The binder covers a mostly helical patch of an HTH merR-type domain-containing protein. The patch combines an arginine-rich stretch near the N-terminus with a helix that offers an aspartate and a small nonpolar surface.

Target sequence: MLSIGTLARRTRTKVQTIRYYEQIGLMPEPGRTAGGQRRYGDAELGRLAFIRHARELGFSLGAIRELLHLSDTPERSCAEVDAVAQRQLREVEARIDRLQALRVELQRMISECSADRVAHCRILEVLRDHDECLADHDGPRV

The starting design is an antibody Fv: VH: QVQLVQSGAEVKKPGASVKVSCKASGYTFTDYWINWVRQAPGQGLEWMGEIDPGDGDTYYDEKFQGRVTMTRDTSISTAYMELSRLRSDDTAVYYCARSKFFFDPSFDYWGQGTTVTVSS VL: DIQMTQSPSFLSASVGDRVTITCRASQSISDDLAWYQQKPEKAPKRLIYKADNLASGVPSRFSGSGSGTEFTLTISSLQPEDFATYYCQQYLSDTITFGQGTKLEIK

Every structure and every change in binding described here is a computational prediction, unconfirmed by measurement. Binder residues are marked heavy or light and numbered sequentially along each chain, and unmarked residues belong to the target. Each design is made from the incumbent, the best design so far.

The first design is heavy W33→L/light D94→A. The tryptophan, in CDR-H1, rests against R9, and the aspartate, in CDR-L3, hydrogen-bonds to T6. The pair yields a binder predicted to grip the target far less firmly than the starting design, which remains the incumbent. No reliable bound arrangement emerges. Both substitutions remove a group that meets the target, so either could be responsible.

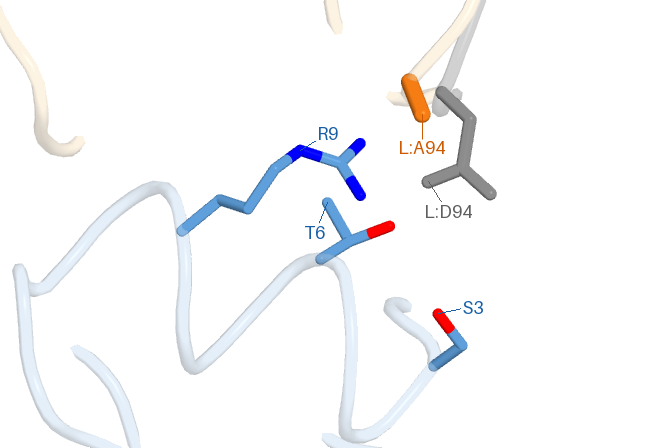
Light D94→A, overlaid on the earlier pose near S3, T6 and R9, with the old side chain gray, the new one orange and target residues blue. In every panel, a dashed line is a polar contact in that particular model; a bond that most other predictions lack is treated as absent in the text.

Light L92→G removes a CDR-L3 side chain that only grazes M1, L2 and R10. The prediction is an improvement, and this design becomes the incumbent. The glycine forms a backbone-to-backbone hydrogen bond with M1, and light D94 now sits against S3. Losing a leucine that contributes little may let the loop settle against the target's N-terminus.

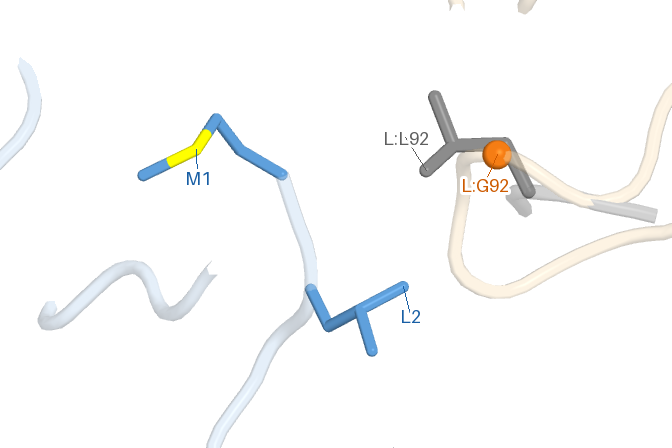
Light L92→G beside M1 and L2.

Heavy D31→Y replaces a CDR-H1 aspartate at the fringe of R12. With this substitution, the binder will likely bind about as well as before, so the incumbent stays. The tyrosine also just brushes R12, which suggests the position is too peripheral for either side chain to matter much.

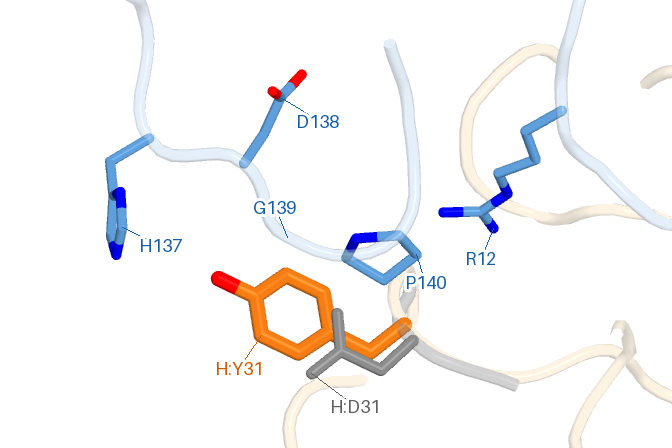
Heavy D31→Y with R12 and the stretch from H137 to P140.

Heavy F102→S/light D94→Y alters both third loops. The CDR-H3 phenylalanine lies against T11, L45 and A49 while its backbone bonds to that of R10, and the aspartate hydrogen-bonds to S3 and T6. The pair presumably makes binding far inferior to the incumbent's and is dropped. The model cannot place this binder with confidence. Loss of the aspartate's bonds is a plausible cause, though the serine's share is unknown.

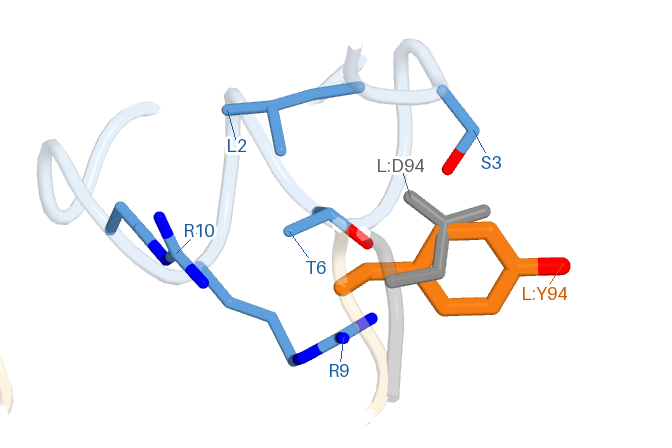
Light D94→Y, overlaid on the earlier pose near S3, T6, R9 and R10.

Light D94→T changes only that aspartate, with its bonds to T6 and to the side chain and backbone of S3. The model expects greatly diminished binding, and the incumbent stands. Again no dependable complex forms, and this time light position 94 alone is responsible. Threonine can hydrogen-bond, but its neutral, branched side chain probably cannot replace a carboxylate that accepts bonds from several neighbors.

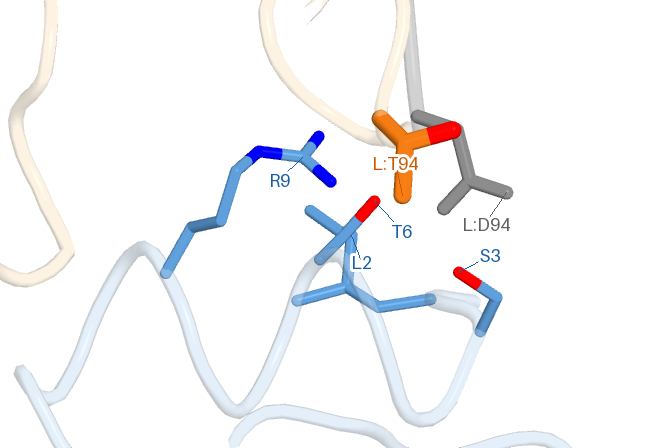
Light D94→T, overlaid on the earlier pose near L2, S3, T6 and R9.

Heavy F101→Y/heavy F102→R changes adjacent CDR-H3 rings, the first lying on R12 and the second on T11, L45 and A49. The resulting binder is predicted to hold the target less firmly and is set aside. The tyrosine contacts R10 and R12, while the arginine gains a salt bridge to E56 but comes close to R52. That repulsion and the lost nonpolar contacts may outweigh the bridge, although the two substitutions are not separated.

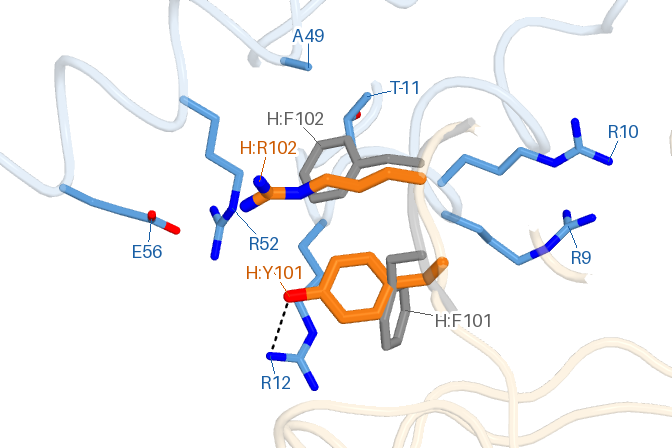
Heavy F101→Y/heavy F102→R among R10, R12, A49, R52 and E56.

Heavy F102→T/heavy P105→L replaces the ring on T11, L45 and A49, together with a CDR-H3 proline that scarcely reaches R10. The computed verdict is a large improvement, and both substitutions join the incumbent. The threonine hydrogen-bonds to the R10 backbone, and the leucine presses against R10. Heavy F103 extends its contact to A49, light S30 bonds to D42, and light D31 no longer sits near that like charge. A closer fit around R10 may reseat the whole interface, but neither substitution can be credited alone.

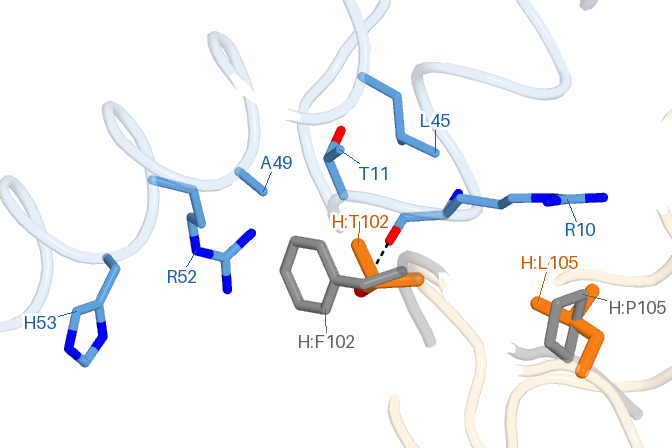
Heavy F102→T/heavy P105→L with R10, T11, L45 and A49.

Heavy F103→K swaps out the CDR-H3 ring that covers L45, G46 and A49. Given this lysine, the binder will likely bind far worse, so the incumbent is kept. The lysine makes only glancing contact with L45, and heavy W33, heavy F101 and heavy T102 all lose contacts with R10. A charged, flexible chain seems a poor match for this nonpolar surface, and the ring may also brace its loop.

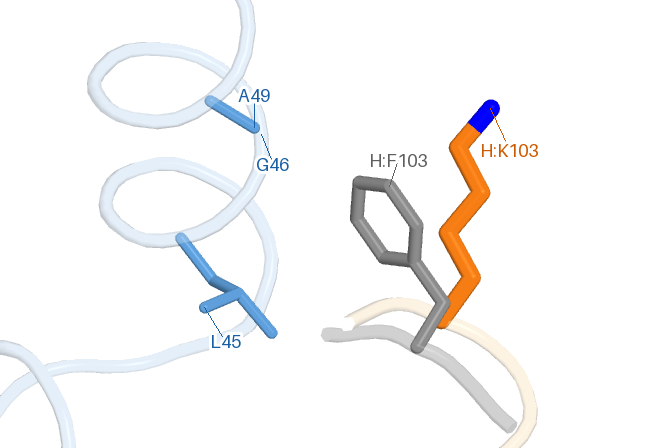
Heavy F103→K facing L45, G46 and A49.

Heavy D52→A/heavy Y59→E acts on CDR-H2, where the aspartate forms a salt bridge with R12 and the tyrosine lies along R9. In modelled binding, this design is far inferior to the incumbent and is not retained. Its placement on the target is uncertain, so no new contacts can be read. Giving up a partner of each arginine at once is a likely reason.

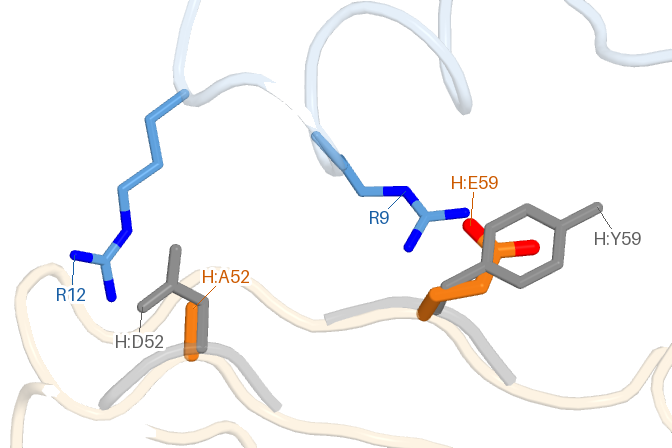
Heavy D52→A/heavy Y59→E, overlaid on the earlier pose beside R9 and R12.

Heavy F101→W/light Y91→E involves two neighbors of R10. The phenylalanine now leans on both R10 and R12, and the CDR-L3 tyrosine bonds to R10 through its backbone. Expected binding is sharply diminished, leaving the incumbent in place. The tryptophan lies against T11 and H53 instead, and the glutamate hardly meets R10. Light K50 gains a salt bridge to D42, but light D31 is again near that acid, heavy T102 loses its R10 bond and heavy F103 leaves L45. Together the substitutions appear to undo the fit around R10.

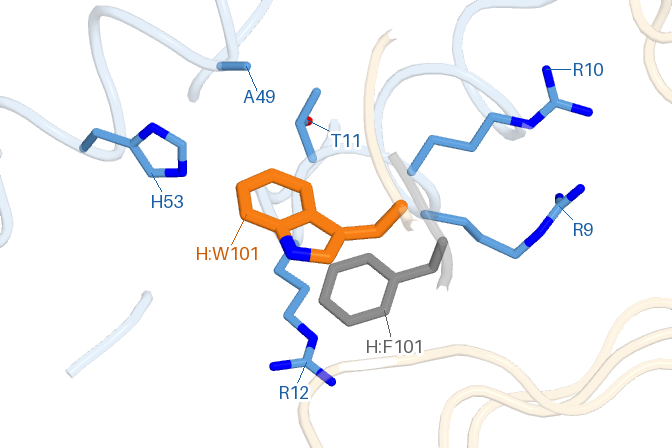
Heavy F101→W among R10, T11, R12 and H53.

Heavy Y59→D puts an acid in place of the ring alongside R9. This yields a far weaker predicted grip, and the incumbent holds. The aspartate keeps contact with R9 and adds a salt bridge to it, while heavy F101 slips off R10. These contacts do not readily explain so large a loss. Since heavy E50 already pairs with R9, a second acid may be worth less than an aromatic face.

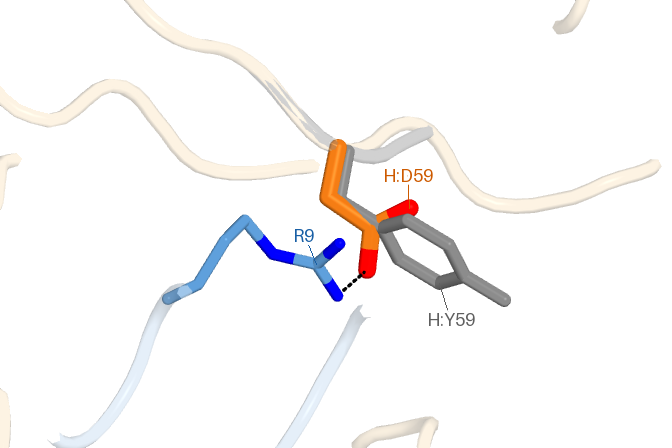
Heavy Y59→D next to R9.

Heavy F101→D exchanges the ring spanning R10 and R12 for a carboxylate. The forecast is a large setback, and the phenylalanine stays. The aspartate finds no lasting contact with the target. Despite its complementary charge, it is probably too short and polar to lie along the arginines as the ring does.

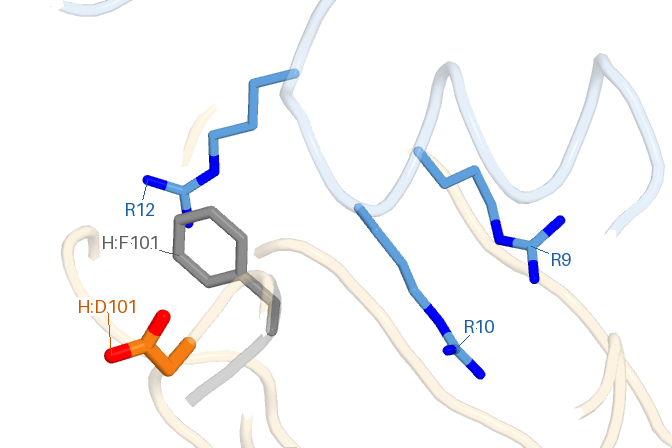
Heavy F101→D with R9, R10 and R12.

Heavy G54→W adds a large ring at a CDR-H2 glycine that only skirts R12. The binder will likely bind much as it did, and the incumbent is unchanged. The tryptophan does rest on R12, but that arginine already has several partners, so further cover may add little.

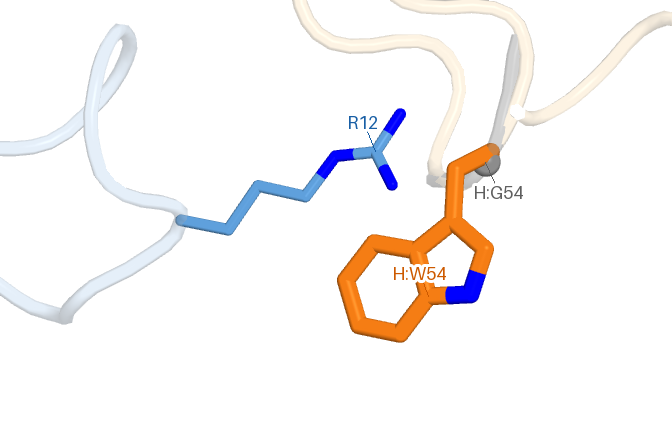
Heavy G54→W beside R12.

Light Y91→W/light G92→H enlarges two CDR-L3 residues. The tyrosine's backbone bonds to R10, while the glycine in this incumbent only skims M1 and L2. Binding is presumably on par with the incumbent's, and the pair is not carried forward. The tryptophan preserves the backbone bond, and the histidine just brushes M1, L2 and D42. Heavy T102 gains contact with L45, and light D94 nestles against T6. The swap is probably tolerated because the bond to R10 survives and light position 92 stays at the rim.

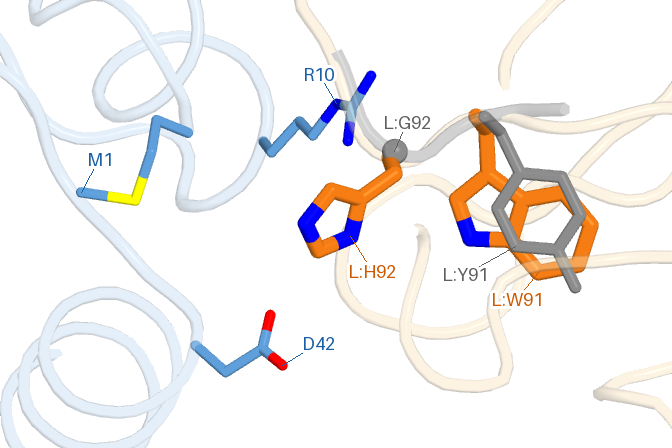
Light Y91→W/light G92→H near M1, R10 and D42.

The best design overall carries heavy F102→T/heavy P105→L/light L92→G. It is predicted to bind far better than the start, with moderate confidence in the modelled interface.

Final sequence: VH: QVQLVQSGAEVKKPGASVKVSCKASGYTFTDYWINWVRQAPGQGLEWMGEIDPGDGDTYYDEKFQGRVTMTRDTSISTAYMELSRLRSDDTAVYYCARSKFTFDLSFDYWGQGTTVTVSS VL: DIQMTQSPSFLSASVGDRVTITCRASQSISDDLAWYQQKPEKAPKRLIYKADNLASGVPSRFSGSGSGTEFTLTISSLQPEDFATYYCQQYGSDTITFGQGTKLEIK

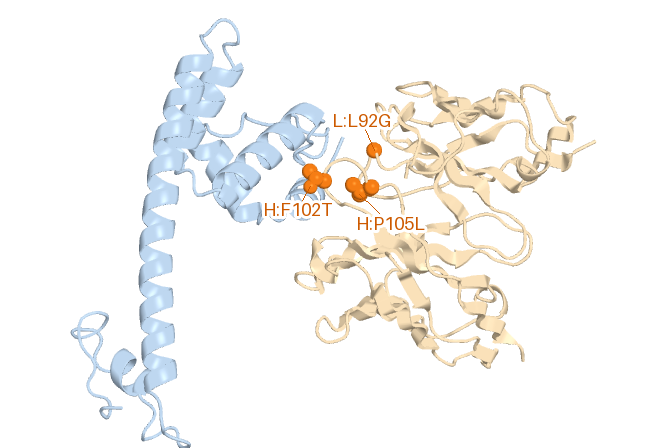
The whole final complex, with the target pale blue, the binder pale orange and side chains that differ from the start as orange spheres.

The predictions favor a binder that surrounds R9, R10 and R12 with aromatic or aliphatic surfaces and a few well-placed acids. R9 takes the rings of heavy W33 and heavy Y59 plus the charge of heavy E50, while R12 takes heavy D52, heavy F101 and the backbone of heavy T30. Around R10, the favored combination is a small hydrogen-bonding residue at heavy 102 and a leucine at heavy 105, supported by heavy F101 and the backbone of an aromatic residue at light 91. On either side, the model prefers a nonpolar ring at heavy 103 over L45, G46 and A49, and an aspartate at light 94 for S3 and T6, with glycine favored over leucine at light 92.

The predictions argue against replacing light D94 or trading the rings at heavy 59, 101 and 103 for charged side chains, even where a salt bridge can form. Extra bulk at the rim, at heavy 31 or 54, brings no expected gain.